# Tuning an antibody Fv against a DUF35 domain-containing protein

The target, a DUF35 domain-containing protein from Thermoprotei: MVRVQVCRRCGRINLPFKYRCKCGSREFDYIEMNIEGTLVATTKIFITPKGYPSPLLVGLVDAGNLKLLVRLEEEAPVGNVIEVVQADGGVLVGRPKKLVTDGS

The starting Fv: VH: EVQLEESGPELVKPGASVKISCKASGYIFKLYPMNWLRQKPGQGLEWIGWVKISKTNLNEKFKDKATLTADTSSSIVYMHLSSLTSDDNAVYFCTRTNEEGALLYWGEGTLLTVSS VL: DILMTQTPLSLPVSLGDQASISCRSSQSLLNDFGDNLLEWYLQKPGQSPTLLIYKASNRASGVPDRFSGSGSGTDFTLKISRVEAEDLGVYYCFQSATDTPTFGAGTKLEVK

Here is the predicted structure of the unmutated complex.
Amino acid sequence: MVRVQVCRRCGRINLPFKYRCKCGSREFDYIEMNIEGTLVATTKIFITPKGYPSPLLVGLVDAGNLKLLVRLEEEAPVGNVIEVVQADGGVLVGRPKKLVTDGS
Amino acid sequence: EVQLEESGPELVKPGASVKISCKASGYIFKLYPMNWLRQKPGQGLEWIGWVKISKTNLNEKFKDKATLTADTSSSIVYMHLSSLTSDDNAVYFCTRTNEEGALLYWGEGTLLTVSS
Amino acid sequence: DILMTQTPLSLPVSLGDQASISCRSSQSLLNDFGDNLLEWYLQKPGQSPTLLIYKASNRASGVPDRFSGSGSGTDFTLKISRVEAEDLGVYYCFQSATDTPTFGAGTKLEVK
Repeated sequence: MVRVQVCRRCGRINLPFKYRCKCGSREFDYIEMNIEGTLVATTKIFITPKGYPSPLLVGLVDAGNLKLLVRLEEEAPVGNVIEVVQADGGVLVGRPKKLVTDGS
Repeated sequence: EVQLEESGPELVKPGASVKISCKASGYIFKLYPMNWLRQKPGQGLEWIGWVKISKTNLNEKFKDKATLTADTSSSIVYMHLSSLTSDDNAVYFCTRTNEEGALLYWGEGTLLTVSS
Repeated sequence: DILMTQTPLSLPVSLGDQASISCRSSQSLLNDFGDNLLEWYLQKPGQSPTLLIYKASNRASGVPDRFSGSGSGTDFTLKISRVEAEDLGVYYCFQSATDTPTFGAGTKLEVK
């Protein structure tokens, strides 16, 4: 679940939170929602802060009007569906979506 | 590709209610509001409102006429119209905005006819 | 609610003519980001509307360059430099600058 801002005027989802929506409104509701998107870019960061693994997996997730930079839990190919969750401290974490196939 | 599939035409008696649906595909349904518009015969367009999950923005003109709901599991939005009269005769469109907030994707429209 | 006044309500033309349609809003449509939240739509008979112009002057993808939008604040114009048969129909201006978006009454572009 990710806590997002929903504009009361136009219904646009905002993340990160904004003072003023693109439509000009300052009135928002806040909801928790599951966010899924398509992985459009990925990279590895080898020089990481203390306490972080090396390499640190980073992905750019396209979720409509949201472009989200996430820490990937595991490697995934570009085009994969990524579930976005919010970890402690507000960090966005991307989980490659588990395919549910009971045969084809 | 984004597709919006509206329910078929409705013929109803005065005083009844009707529920019109719009099934969305080709995008992540819950990320965008779905708008509803009305066009009476030979007349212009009116904005009714939008629905997103459990949030709505409804034109005050329609507060006692229309109720907008969404089923995110099926990617369907609904518009419930109550206490129908011939004043409700119209084509009803569902439409979704592009990334700039303009109404780019349109359903084919649902014709509602209220007759005695 | 913002009143959107279109003129003329009917515009007969010969094919190949220039056409000009006016839209006036009762309040400014300019937001704090410098965008005029005004759109133009064309509805051909028996069809759903199609987007032509957004933010007063930006053509939507696939819209021919003979269509141009201009204006700011309360006064807006749609121009068609050379009218073709496929351009016939009803043109609507639309504002999304407020909590209750509104359309103009429409301008019917038709052959003389």

The site combined basic loop residues (Arg9, Arg20, Lys22), a turn at Cys10 and Gly11, and a hydrophobic patch (Val6, Ile13, Ile31, Met33, Leu66) bordered by Asn65. All structures and binding effects here were computed, not measured.

Binder residues carry a VH or VL label, and unlabelled residues belong to the target; numbering is sequential along each chain. Each mutant was built on, and compared with, the best design so far, called the reference.

## 1. VH I28V / VL T98S

VH Ile28 grazed Glu36, and VL Thr98 grazed Arg9. The mutant was predicted to bind about equally well, so the reference stayed. VH Val28 made no lasting contact, VL Ser98 still brushed Arg9, and VH Tyr32 settled against Asn65. Both trimmed side chains had probably contributed little.

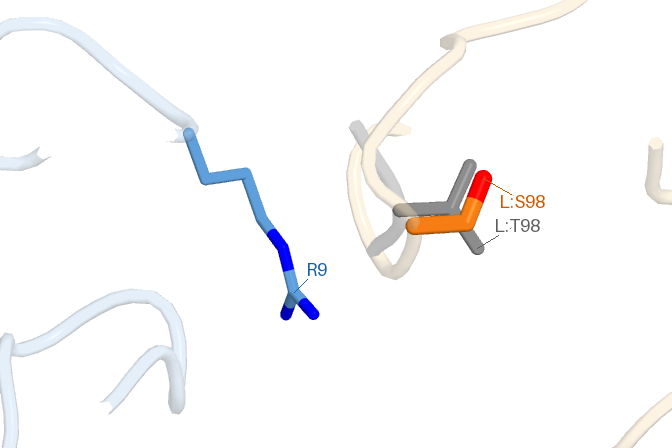
VL T98S beside Arg9, with the old side chain in gray, the new in orange and the target in blue. These views use one predicted model apiece and draw its polar contacts as dashes; the description keeps to bonds found in a majority of the models.

## 2. VH I53V / VL L37V

VH Ile53 lightly touched Ile31 and Met33, while VL Leu37 rested on Cys23. The prediction was looser binding, and the pair was dropped. Neither valine kept a steady contact, suggesting that these positions needed the longer side chains to reach the target.

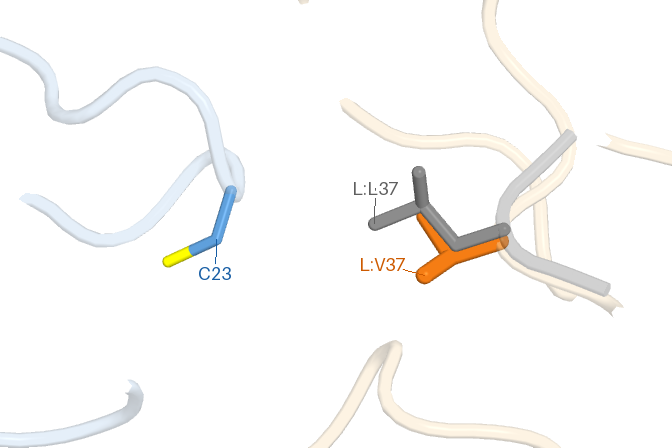
VL L37V next to Cys23.

## 3. VH K30L/P33R

VH Lys30 lay against Met33 and hydrogen-bonded to the Asn34 backbone; VH Pro33 sat on Gly11. Modelled binding was far weaker, and the reference stood. No reliable structure of the complex emerged. Arginine may have crowded the close approach to Gly11, and leucine lacks lysine's hydrogen-bonding tip, but the effects could not be separated.

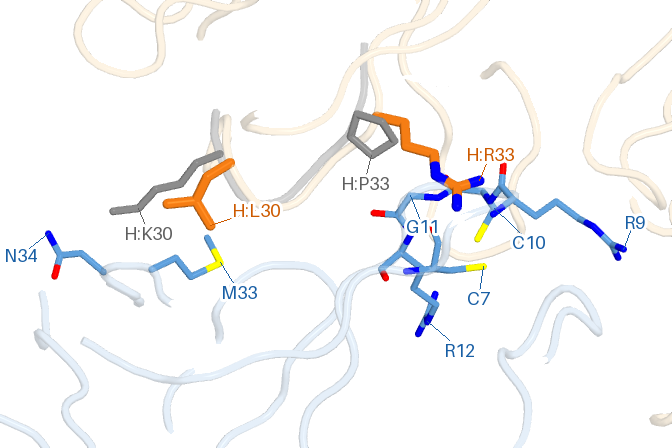
VH K30L/P33R laid onto the earlier design's pose, with Cys7, Arg9 to Arg12, Met33 and Asn34.

## 4. VH P33G / VL L37R

These substitutions replaced the proline on Gly11 and the leucine on Cys23. The binder bearing them fell far short of the reference in the predictions and was set aside. Its placement on the target was uncertain. Glycine could have loosened a loop that proline held rigid, and arginine may have been unwelcome near Lys22.

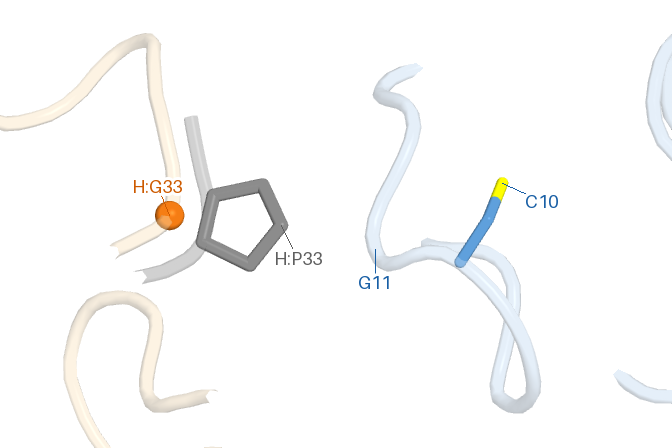
VH P33G with Cys10 and Gly11.

## 5. VH L31F/N57T

VH Leu31 skimmed Ile13, Met33 and Ala63 through Leu66, and VH Asn57 hydrogen-bonded to the Arg9 backbone. When the pair was introduced, computed binding declined sharply, so neither was kept. The new contacts could not be assigned. A rigid ring may have fitted the patch poorly, or threonine may have been too short to reach Arg9.

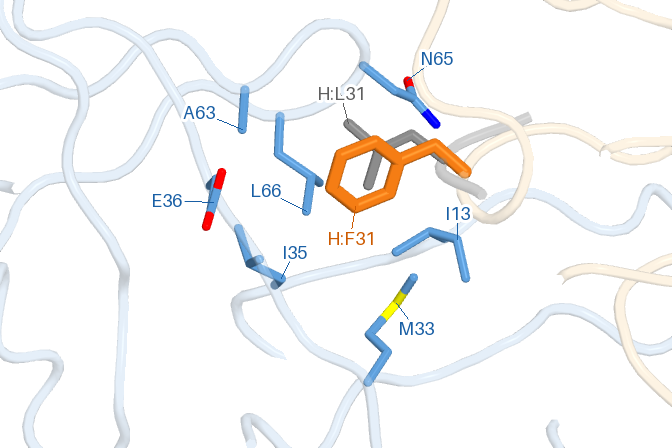
VH L31F among Ile13, Met33, Ala63, Asn65 and Leu66.

## 6. VH L31M / VL D99N

VH Leu31 sat loosely over the hydrophobic patch, and VL Asp99 formed a salt bridge with Arg9. The predicted result: a better binder, which became the reference.

VH Met31 packed against Ile13 and Leu66, while VL Asn99 lay along Arg9 and hydrogen-bonded to it. VH Ile28 now met Ala63, and VH Tyr32 gained packing on Asn65 and a hydrogen bond to its backbone. Flexible, unbranched methionine plausibly settled where leucine could not, although either substitution could have contributed.

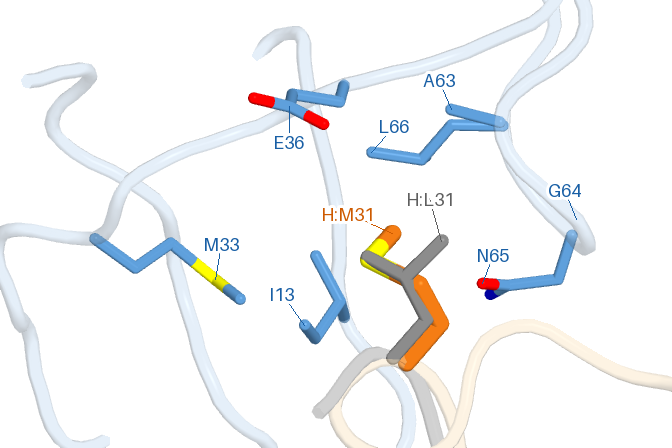
VH L31M with Ile13, Met33 and Ala63 to Leu66.

## 7. VH N57H / VL A97P

VH Asn57 hydrogen-bonded to the backbone of Arg9, and VL Ala97 bonded to that arginine through its own backbone. This mutant was expected to bind worse and was discarded. VL Pro97 kept its bond, whereas VH His57 merely leaned on Arg9, and VH Tyr32 left Gly64. New contacts from VL Asn31 to the Lys22 backbone and VL Phe33 to Cys21 apparently did not compensate.

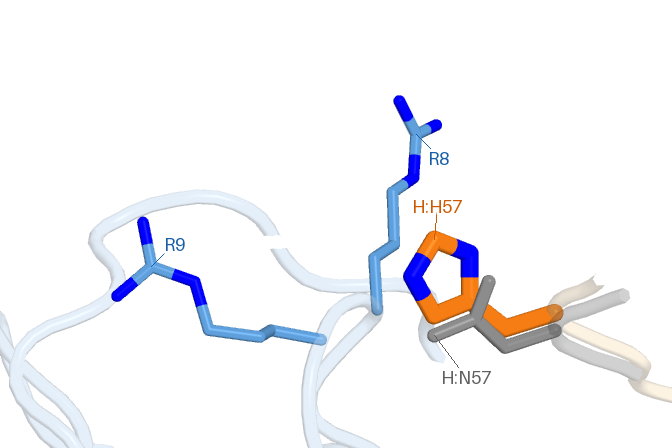
VH N57H beside Arg8 and Arg9.

## 8. VH E99D / VL N99D

VH Glu99 touched Asn65 and bonded through its backbone to Arg12; VL Asn99 hydrogen-bonded to Arg9. Predicted binding was about level with the reference, which was retained. VH Asp99 preserved the glutamate's contacts, and VL Asp99 restored the salt bridge to Arg9. That hinted that mutant 6 owed more to its methionine, though the reversal was not tested alone.

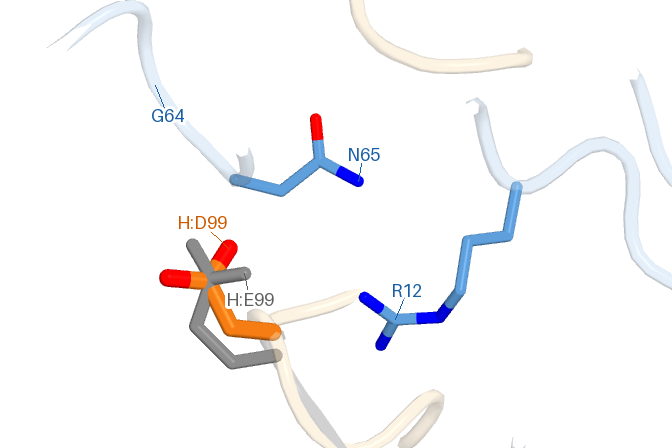
VH E99D with Arg12, Gly64 and Asn65.

## 9. VH K52L/E100D

VH Lys52 rested on Ile13, and VH Glu100 formed a salt bridge with Lys22. In the model, this mutant bound more tightly, and it became the reference.

VH Leu52 covered Val6 as well as Ile13, and VH Asp100 kept the salt bridge. VH Met31 reached Met33 and the VH Glu99 backbone bonded to Lys22, while VH Lys55 lost a salt bridge to Asp29. Leucine probably suited this greasy strand surface better than a charged lysine, but the shorter acid may also have helped.

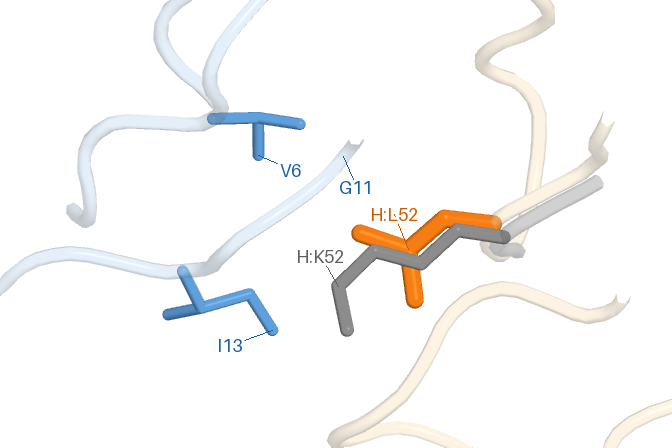
VH K52L with Val6, Gly11 and Ile13.

## 10. VH M31E / VL K55D

VH Met31 nestled among Ile13, Met33 and Leu66, while VL Lys55 sat near the similarly charged Lys22. The mutant underperformed the reference in predicted binding and was dropped. VH Glu31 traded the patch for packing on Asn65 and a bond to its backbone, and VL Asp55 found no stable partner. VH Tyr32 also slipped off Gly64, and VH Glu99 off Asn65. Lost hydrophobic packing likely outweighed any relief of repulsion.

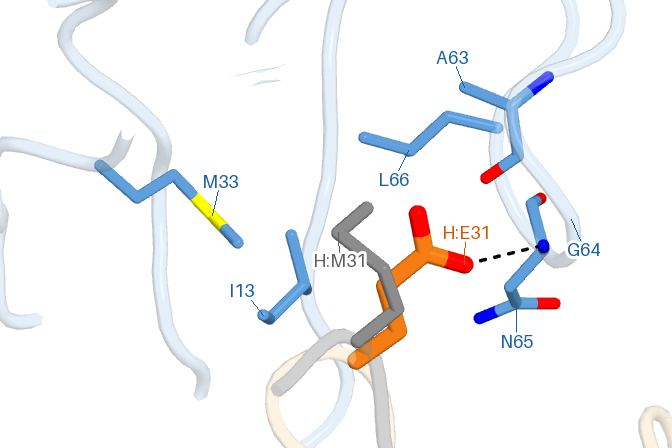
VH M31E with Ile13, Met33, Asn65 and Leu66.

## 11. VH I28V/P33L

VH Ile28 contacted Ala63, and VH Pro33 contacted Gly11. With both substituted, modelled binding declined steeply, leaving the reference in place. VH Val28 only brushed Ala63 and Gly64. VH Leu33 touched Cys10 and Gly11, and VH Ile53 reached Met33, but VH Glu99 lost its hold on Lys22 and Asn65. Leucine's bulk may have disturbed the neighboring loop, though the contacts did not fully explain so large a drop.

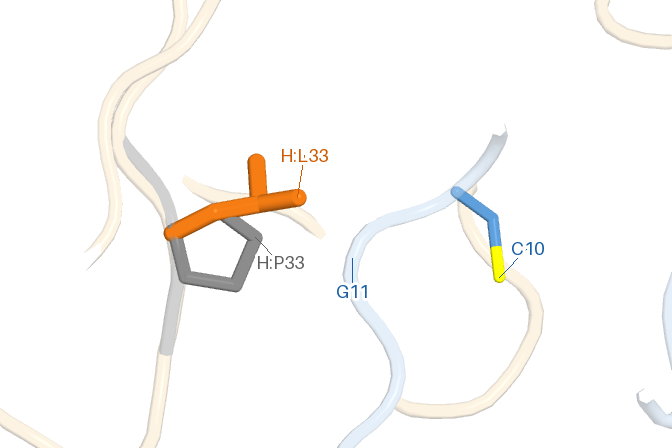
VH P33L against Cys10 and Gly11.

## 12. VH W50S / VL N31R

VH Trp50 spanned Arg8 through Gly11 and hydrogen-bonded to the Arg9 backbone; VL Asn31 skirted Lys22 through Gly24. The computed verdict: a far worse binder, not carried forward. No dependable binding geometry was found. Serine presumably could not replace the broad indole surface, and arginine may have been repelled by Lys22.

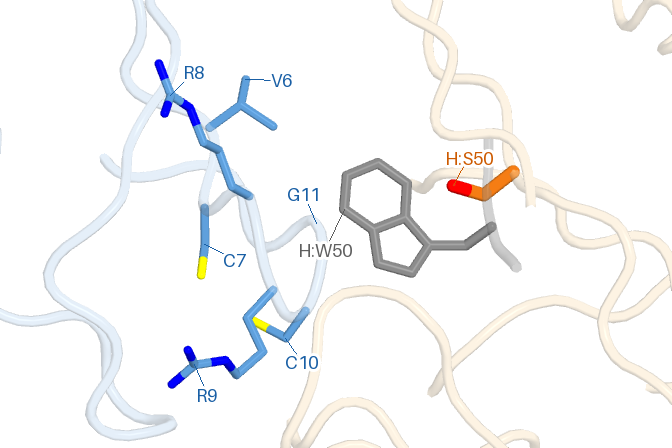
VH W50S beside Val6 through Gly11.

## 13. VH P33H/L52F

VH Pro33 lay on Gly11, and VH Leu52 on Val6 and Ile13. The mutant was predicted to bind worse and was not kept.

VH His33 hydrogen-bonded to the Cys10 and Gly11 backbone, and VH Phe52 extended to Ile31 and Met33. However, VH Met31 shifted from Met33 toward Ile35 and Ala63, and VH Glu99 lost Asn65. The larger rings perhaps gained their contacts by displacing well-seated neighbors.

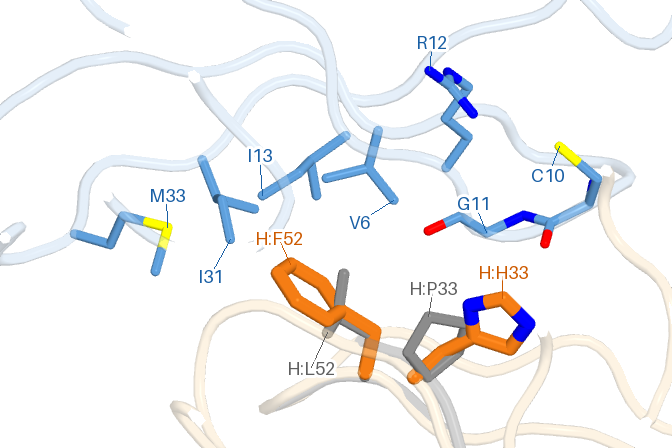
VH P33H/L52F with Val6, Cys10 to Ile13, Ile31 and Met33.

## 14. VL N31T/F33Q

VL Asn31 made glancing contact with Lys22 through Gly24, and VL Phe33 lay across Arg20 and Lys22. Computed binding was hard to distinguish from that of the reference, which stayed. Both new residues only grazed this loop. VH Lys55 regained its Asp29 salt bridge, while VH Tyr32 lost packing on Gly64 and VL Asn99 on Arg9. Either the aromatic ring mattered little or the changes cancelled.

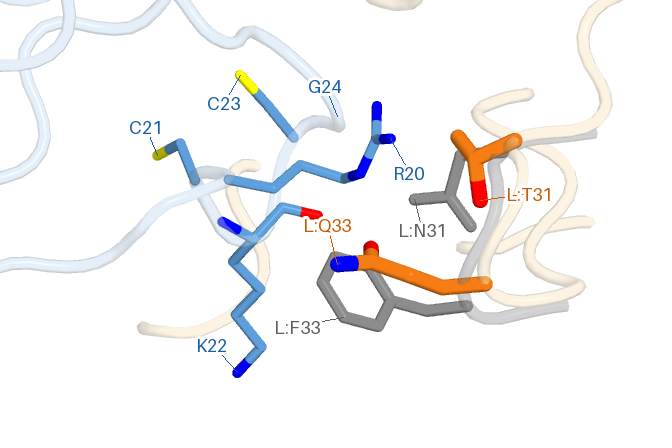
VL N31T/F33Q along Arg20 through Gly24.

## 15. VL D32K/A97V

VL Asp32 formed a salt bridge with Arg20, and the VL Ala97 backbone bonded to Arg9. Predicted binding was much like the reference's, so the pair was not adopted. VL Lys32 lost the salt bridge but still touched Arg20, and VL Val97 kept the backbone bond. The charge pair was probably worth little, as is common where water competes for it.

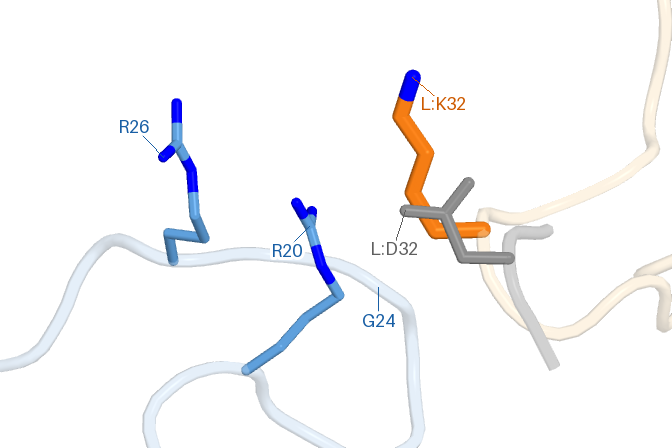
VL D32K with Arg20, Gly24 and Arg26.

## The final design

Mutant 9 was the best overall. Carrying VH L31M/K52L/E100D and VL D99N, it was predicted to bind far better than the starting Fv.

Its sequence: VH: EVQLEESGPELVKPGASVKISCKASGYIFKMYPMNWLRQKPGQGLEWIGWVLISKTNLNEKFKDKATLTADTSSSIVYMHLSSLTSDDNAVYFCTRTNEDGALLYWGEGTLLTVSS VL: DILMTQTPLSLPVSLGDQASISCRSSQSLLNDFGDNLLEWYLQKPGQSPTLLIYKASNRASGVPDRFSGSGSGTDFTLKISRVEAEDLGVYYCFQSATNTPTFGAGTKLEVK

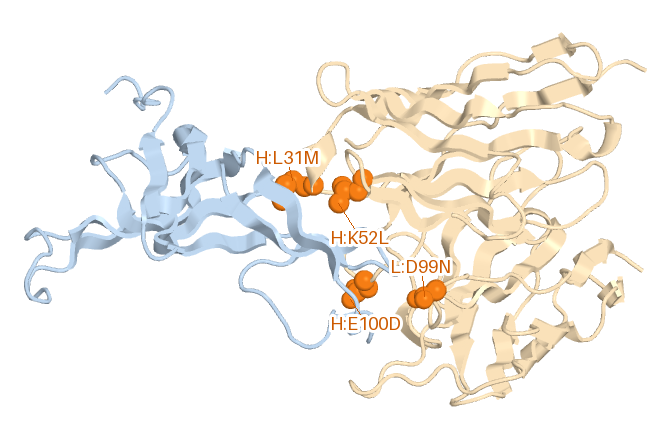
The final complex, with the target in pale blue, the binder in pale orange and side chains changed from the start as orange spheres.

## What this target wants

The predictions favored nonaromatic hydrophobic side chains over the patch around Ile13: methionine at VH 31 and leucine at VH 52. At the Arg9 to Gly11 turn, they favored keeping compact VH Pro33, broad VH Trp50 and hydrogen-bonding VH Asn57. The best design also paired an acid at VH 100 with Lys22 and kept VL Leu37 on Cys23.

Contacts made through the binder's backbone, at VH 99 and VL 97, tolerated modest side-chain changes. VL 31 to 33 looked permissive too, and VL 99 accepted asparagine or aspartate.

Since substitutions came in pairs, individual blame remained an inference. Still, the predictions argued against replacing VH Pro33, shrinking VH Trp50, shortening VH Ile53 and VL Leu37 together, or putting charge or phenylalanine at VH 31 or 52. Additional contacts were no guarantee of better predicted binding when existing ones shifted.